# Mutating an antibody Fv against a bacterial SnoaL-like protein

The target is a bacterial SnoaL-like domain-containing protein.

Target sequence: MHPFRSAVEARDAAAVEALLADDVVFVSPVAFPPYPGKAITAAILRGALRVFEDFRYVREIAGERDHALVFEATVGGKQVTGCDFLHLDEDGLIDEVMVMVRPLSGANALAEAMGAQFDQIRREAAAQA

Starting Fv, with heavy (HC) and light (LC) chains each numbered sequentially: VH: QVQLVQSGAEVKKPGASVKVSCKASGYTFYRGYINWMRQAPGQGLEWMGWIYPRNGEITYADKFQGRVTFTLDTSISTAYMELSRLRSDDTAVYYCARSSKKIRSLEYWGQGTLVTVSS VL: DVVMTQSPLSLPVTLGQPASISCRSSQSLLSRKGYNYVHWYLQKPGQSPQLLIYLAEFRASGVPDRFSGSGSGTDFTLKISRVEAEDVGVYYCMQSLVTPYTFGQGTKLEIK

Backbone model:
Amino acid sequence: MHPFRSAVEARDAAAVEALLADDVVFVSPVAFPPYPGKAITAAILRGALRVFEDFRYVREIAGERDHALVFEATVGGKQVTGCDFLHLDEDGLIDEVMVMVRPLSGANALAEAMGAQFDQIRREAAAQA
Amino acid sequence: QVQLVQSGAEVKKPGASVKVSCKASGYTFYRGYINWMRQAPGQGLEWMGWIYPRNGEITYADKFQGRVTFTLDTSISTAYMELSRLRSDDTAVYYCARSSKKIRSLEYWGQGTLVTVSS
Amino acid sequence: DVVMTQSPLSLPVTLGQPASISCRSSQSLLSRKGYNYVHWYLQKPGQSPQLLIYLAEFRASGVPDRFSGSGSGTDFTLKISRVEAEDVGVYYCMQSLVTPYTFGQGTKLEIK
Repeated sequence: MHPFRSAVEARDAAAVEALLADDVVFVSPVAFPPYPGKAITAAILRGALRVFEDFRYVREIAGERDHALVFEATVGGKQVTGCDFLHLDEDGLIDEVMVMVRPLSGANALAEAMGAQFDQIRREAAAQA
Repeated sequence: QVQLVQSGAEVKKPGASVKVSCKASGYTFYRGYINWMRQAPGQGLEWMGWIYPRNGEITYADKFQGRVTFTLDTSISTAYMELSRLRSDDTAVYYCARSSKKIRSLEYWGQGTLVTVSS
Repeated sequence: DVVMTQSPLSLPVTLGQPASISCRSSQSLLSRKGYNYVHWYLQKPGQSPQLLIYLAEFRASGVPDRFSGSGSGTDFTLKISRVEAEDVGVYYCMQSLVTPYTFGQGTKLEIK
């Protein structure tokens, strides 16, 4: 079981951040542009923790440097199923987090909730001097 | 906190060599490239190349190939740049800077080392 | 080698007014994964350069939100929405898509 899973389930933002490479990239399920850099990726993940309710991982598929962590959660009253795809660099740090979600109505609710958070996310990323 | 601390200013004669050190702290030394740049007085920045401490891989800018050598002492988290057969137009401030593999920006810079080449 | 061309090379600005600096490359800097490998640095008088914007549009940590970057392919812009006294110095763009990494000539920003 990858430690990202336990860190997220414990809602331990510092532990999540410690698992990220400095040049990690976040690939959003609901916005096209990637978000490169540890500060912005950590802030997005922290924002996601605020948005998702009843979050739990239900399945993990592990490869050599790739992990797929299937989750169930609620956002804006809508049930979602999603997957966190983690890629690990040669030191075992996460250098990519890609998230996919379904169904469409849940993805739309997620996009709205994360959009409402994004000014705070940007401020949190900037405070990581 | 990430820091790159460079050796002090040098005065050299034409034909000599200079070796500038760059000591890194605040991060795991093998996790990033050490880039070298120079800036002649009143001029812009010029990239000289990089060394990757993890495996020793080096890239030199063609202009410096044959005169520049990058080395490491990983036991003290230090990179070195040696420039040989110095000319007066090698007078410049020399900088080291760290970059990451995927983003490739120069995130953290040393304070610079002035090398003056004069008769 | 990729040539990076900045304009203007000298930029006098009144305090509190916006400023804009252009950088054009001799070839596209857009990678296959969709990143523009252009970065912006500020060198304040007597200091080392410091990173402002990476990958054309993302602010480095600690950089005020009055700095923004935009552009794609060959044309890139750095904007300062409201110039402050601490913004004085020389601004450089740099490409890191291909080696050798290359810098623009620099733009000297001065307060009028």

Every structure and binding outcome here is a computational prediction, not a measurement.

## Round 1: HC Ile103Val

HC Ile103, in CDR-H3, rests against target Asp23 and Pro36, and valine shortens it by one methyl group. Predicted affinity falls steeply from that of the parent, the best design so far. The variant has no reliable bound model to inspect, but the shorter side chain may fail to fill the space between those residues. Isoleucine stays.

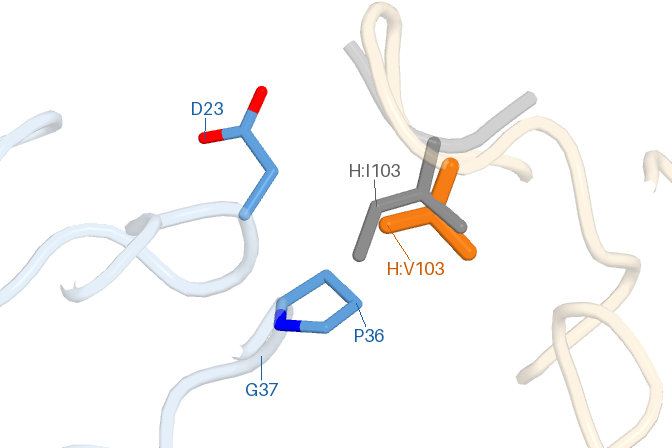
HC Ile103Val, with the old side chain in gray, the new one in orange, and target Asp23, Pro36 and Gly37 in blue. Here and below, any dashes link polar atoms that lie close in one sampled model; the discussion ignores those that don't recur across predictions.

## Round 2: LC Phe58Ile

In CDR-L2, LC Phe58 lies against target Pro36. Carrying isoleucine here, the modelled complex appears much less stable than the parent, so we keep phenylalanine. The new contacts are uncertain. Aromatic faces stack well on proline rings, and a branched aliphatic group is probably a poor substitute.

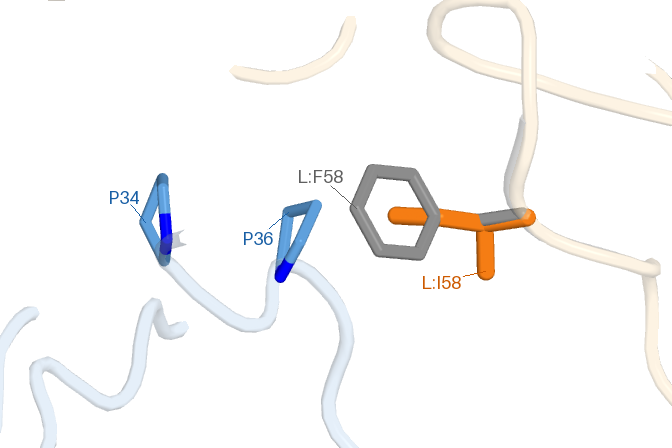
LC Phe58Ile superposed on the parent's pose, with target Pro34 and Pro36.

## Round 3: HC Arg98Leu

HC Arg98, at the base of CDR-H3, forms a salt bridge with target Asp22. The leucine mutation is predicted to be strongly detrimental and is dropped. No convincing complex emerges. Losing the charge pair is a plausible cause, though the arginine may also support the loop's shape.

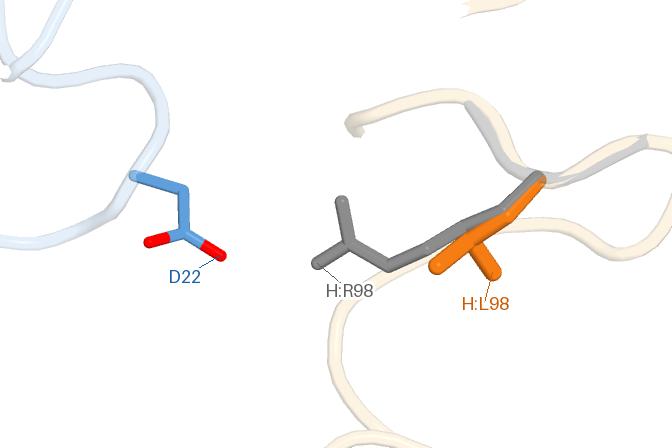
HC Arg98Leu superposed on the parent's pose, with target Asp22.

## Round 4: HC Arg31Tyr

HC Arg31, in CDR-H1, makes salt bridges to target Asp89 and Asp91 and leans against Asp91 and Leu93. If you put tyrosine here, predicted binding goes down sharply, and the Fv can no longer be placed with confidence. A neutral ring presumably cannot satisfy this acidic patch as a guanidinium does. We keep the arginine.

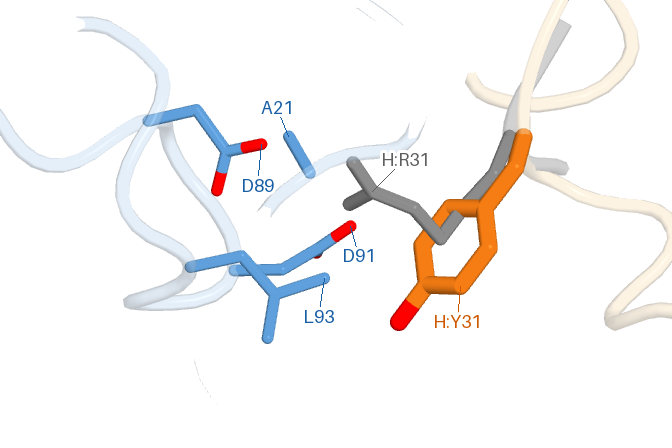
HC Arg31Tyr superposed on the parent's pose, with target Asp89, Asp91 and Leu93.

## Round 5: LC Ser61Leu

LC Ser61, in CDR-L2, touches Ala129 at the end of the target chain. If it becomes leucine, binding is expected to go down, so the parent stands. The bound geometry is too uncertain to show why, though a bulky hydrophobe may be awkward at this edge of the interface.

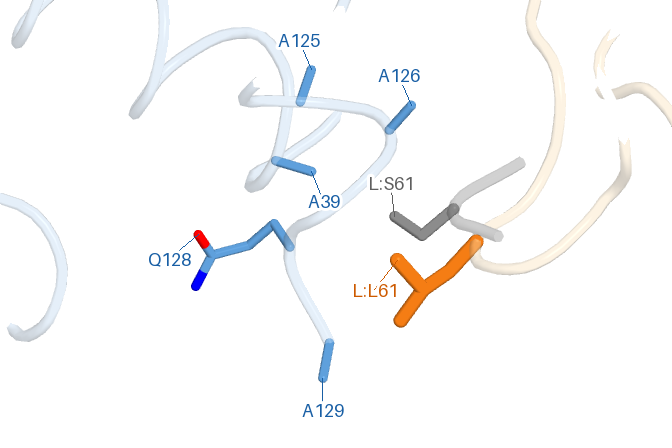
LC Ser61Leu beside target Ala126, Gln128 and Ala129.

## Round 6: LC Phe58Trp

This mutation enlarges the LC Phe58 ring that sits on target Pro36. Predicted affinity improves over the parent, and the tryptophan is carried forward. The indole keeps Pro36 and also reaches target Tyr35, while LC Ser61 loses its contact with target Ala129. Taken with the isoleucine result, this suggests that the site rewards a broad aromatic face more than hydrophobicity alone.

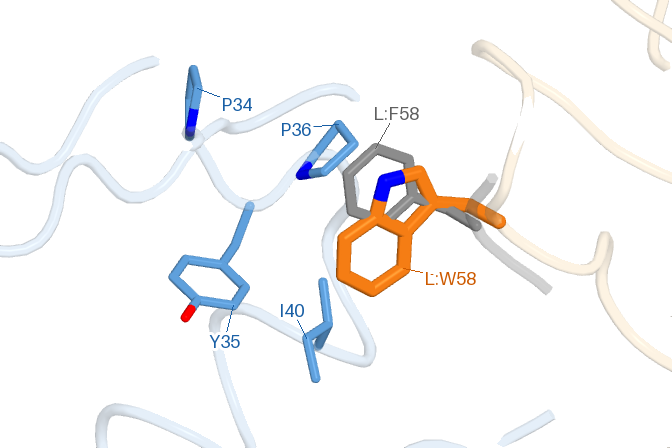
LC Phe58Trp with target Pro34, Tyr35, Pro36 and Ile40.

## Round 7: HC Ile103Pro and LC Lys33Val

Proline replaces HC Ile103, which contacts target Asp23 and Pro36, and valine replaces LC Lys33, a CDR-L1 residue that only grazes target Pro34. With both, the predicted complex looks far less stable than the parent, and neither is kept. There is no trustworthy pose. Given round 1, I suspect that proline disturbs CDR-H3 packing, but the two effects cannot be separated.

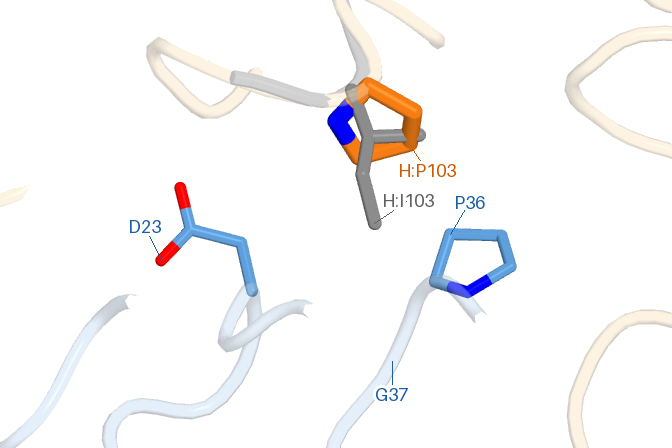
HC Ile103Pro superposed on the parent's pose, with target Asp23, Pro36 and Gly37.

## Round 8: HC Lys102Leu

HC Lys102, in CDR-H3, hydrogen-bonds through its backbone to target Asp23 and lies against Asp23 and Asp95. The computed verdict on leucine is severely detrimental, and lysine stays. The variant finds no well-defined position on the target. Since leucine could still make the backbone bond, the likelier trouble is a branched, uncharged side chain among carboxylates.

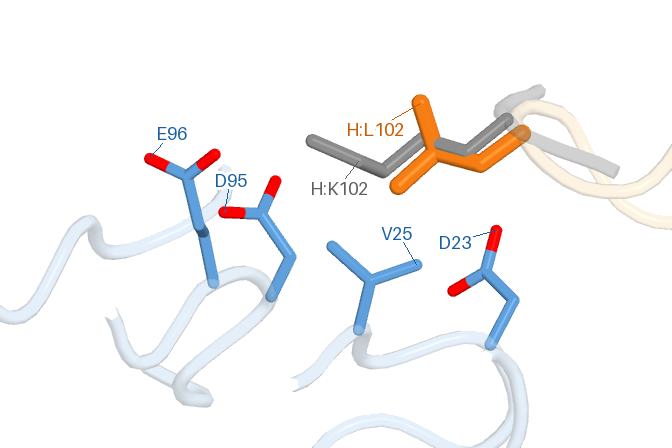
HC Lys102Leu with target Asp23, Val25, Asp95 and Glu96.

## Round 9: LC Tyr35Leu

LC Tyr35, in CDR-L1, spans target Val25, Pro34 and Pro36. If you swap it for leucine, predicted binding goes up, giving us a new parent. Leucine retains only the Pro34 contact, while HC Lys102 gains a salt bridge to target Glu96. The reduced packing does not explain the gain. Perhaps removing the ring lets that lysine settle more favorably.

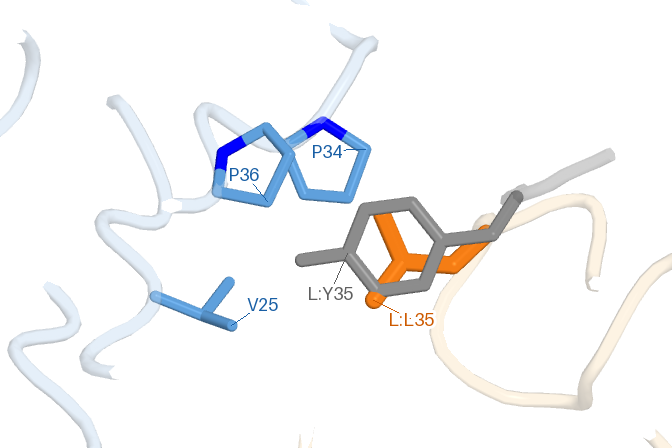
LC Tyr35Leu with target Val25, Pro34 and Pro36.

## Round 10: LC Leu35Lys

The new LC Leu35 sits against target Pro34. If lysine takes its place, binding is predicted to drop a long way, so leucine remains. No dependable contacts can be read from the model. A charged amine probably pays a desolvation cost on this nonpolar patch that leucine and tyrosine largely avoid.

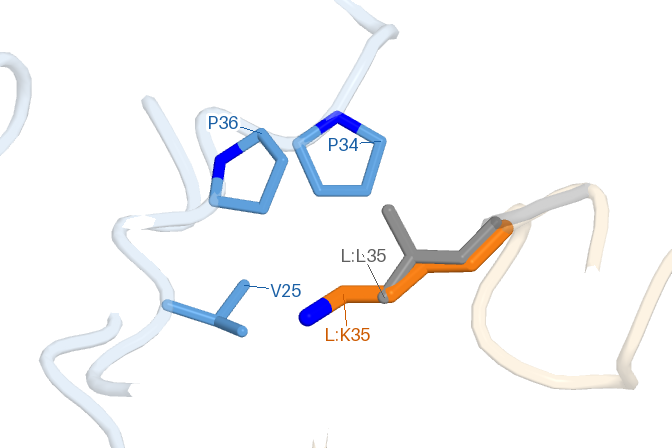
LC Leu35Lys superposed on the parent's pose, with target Val25, Pro34 and Pro36.

## Round 11: HC Ser100Met

HC Ser100, in CDR-H3, touches target Asp23, and methionine makes it longer and less polar. Predicted affinity shows no real departure from the parent, which we keep. Methionine touches the same aspartate and finds no other partner, so its extra length apparently goes unused.

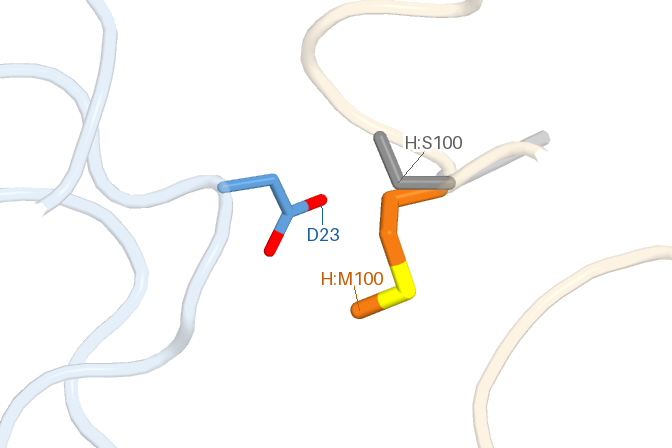
HC Ser100Met beside target Asp23.

## Round 12: HC Lys102Glu

In the current parent, HC Lys102 has its backbone bond to target Asp23, contacts with Asp23, Val25 and Asp95, and the salt bridge to Glu96. Carrying glutamate instead, the modelled complex appears less stable, and the mutation is set aside. The Asp23 interactions survive, but the Val25 contact and salt bridge go, and the new carboxylate sits near target Asp95. Repulsion is the likely penalty, although charge alone does not explain why leucine cost more in an earlier parent.

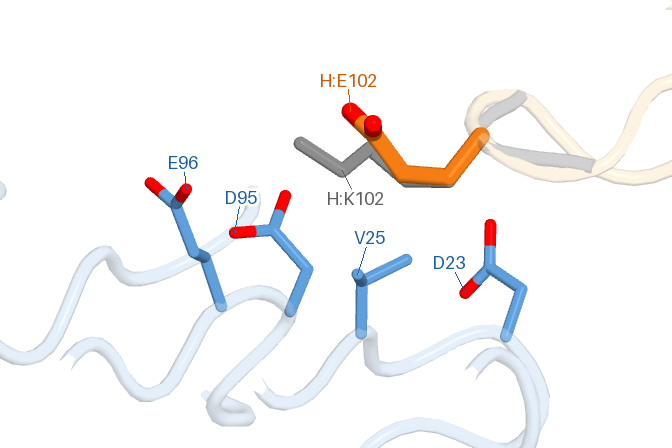
HC Lys102Glu with target Asp23, Val25, Asp95 and Glu96.

## Round 13: HC Ser100Leu

HC Ser100, still against target Asp23, now becomes leucine. The change is predicted to be essentially inconsequential, and serine stays. Leucine reaches target Asp22 as well as Asp23, and LC Leu35 picks up target Pro36. Extra contacts need not help, and nonpolar bulk beside aspartates probably earns little.

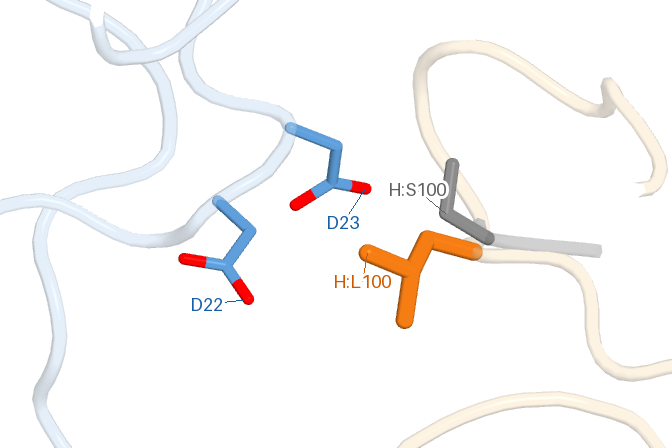
HC Ser100Leu beside target Asp22 and Asp23.

## Round 14: HC Arg31Leu

HC Arg31 still pairs with target Asp89 and Asp91. If you make it leucine, predicted binding goes down, so the parent is unchanged. The salt bridges vanish, and leucine merely brushes Asp91. Both neutral replacements fare worse than arginine, which points to charge as the useful feature.

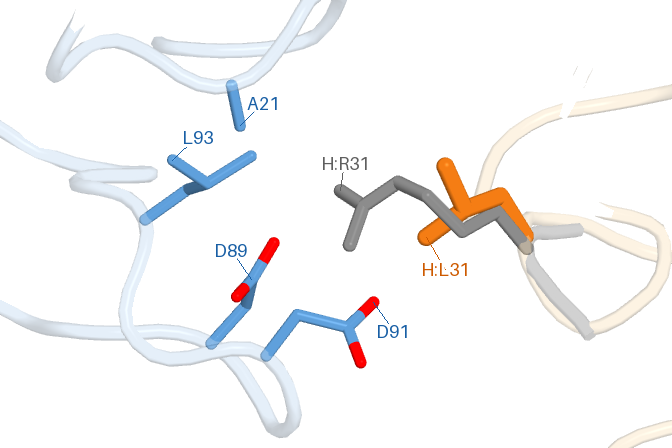
HC Arg31Leu with target Asp89, Asp91 and Leu93.

## Round 15: HC Tyr30Thr and LC Ser31Asp

Neither HC Tyr30 in CDR-H1 nor LC Ser31 in CDR-L1 makes a persistent contact with the target. If they become threonine and aspartate respectively, binding is expected to go up, and both are kept. The new residues make no steady contact either, so direct interactions do not explain the result. An effect on loop conformation is possible, but neither mutation can be credited alone.

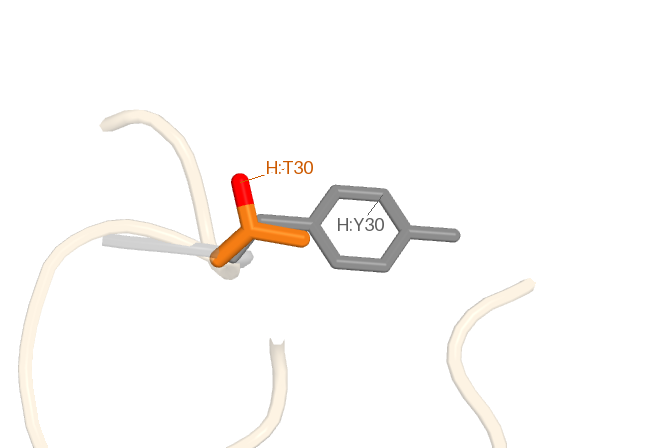
HC Tyr30Thr, with no target residue near enough to draw.

## The resulting design and what the target wants

The best design carries HC Tyr30Thr with LC Ser31Asp, Tyr35Leu and Phe58Trp. It is predicted to bind far better than the starting Fv, with moderate confidence in the modelled interface.

Final sequence: VH: QVQLVQSGAEVKKPGASVKVSCKASGYTFTRGYINWMRQAPGQGLEWMGWIYPRNGEITYADKFQGRVTFTLDTSISTAYMELSRLRSDDTAVYYCARSSKKIRSLEYWGQGTLVTVSS VL: DVVMTQSPLSLPVTLGQPASISCRSSQSLLDRKGLNYVHWYLQKPGQSPQLLIYLAEWRASGVPDRFSGSGSGTDFTLKISRVEAEDVGVYYCMQSLVTPYTFGQGTKLEIK

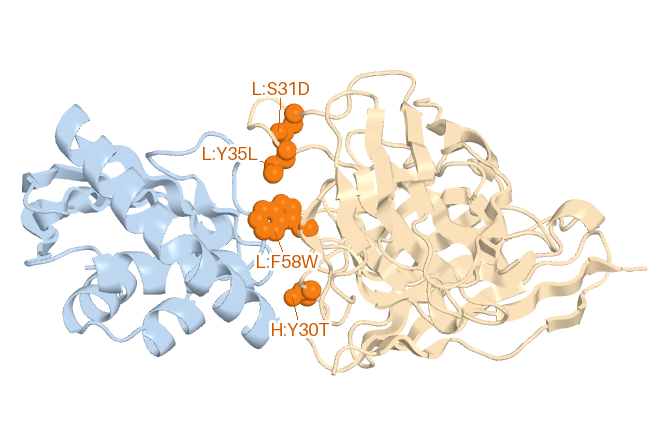
The final complex, with the target in pale blue, the Fv in pale orange, and side chains that differ from the start as orange spheres.

The predictions favor positive charge facing the target's acidic residues. HC Arg31 pairs with target Asp89 and Asp91, and HC Lys102 lies against target Asp23, Val25 and Asp95. The final model also pairs HC Arg54, HC Lys101 and LC Lys33 with target Asp91, Glu90 and Glu96 respectively, though none of these is tested alone. Arginine is preferred to leucine at HC 98, even though its salt bridge is absent from that model.

Around target Pro34 and Pro36, the predictions favor well-fitted nonpolar side chains: isoleucine at HC 103, leucine at LC 35, and a large aromatic at LC 58, where tryptophan ends up covering target Tyr35, Pro36 and Ile40. HC 100 accepts extra bulk without predicted benefit. The models argue against neutralizing HC 31, 98 or 102, reversing the charge at HC 102, shortening HC 103, removing the ring at LC 58, and placing lysine at LC 35 or leucine at LC 61.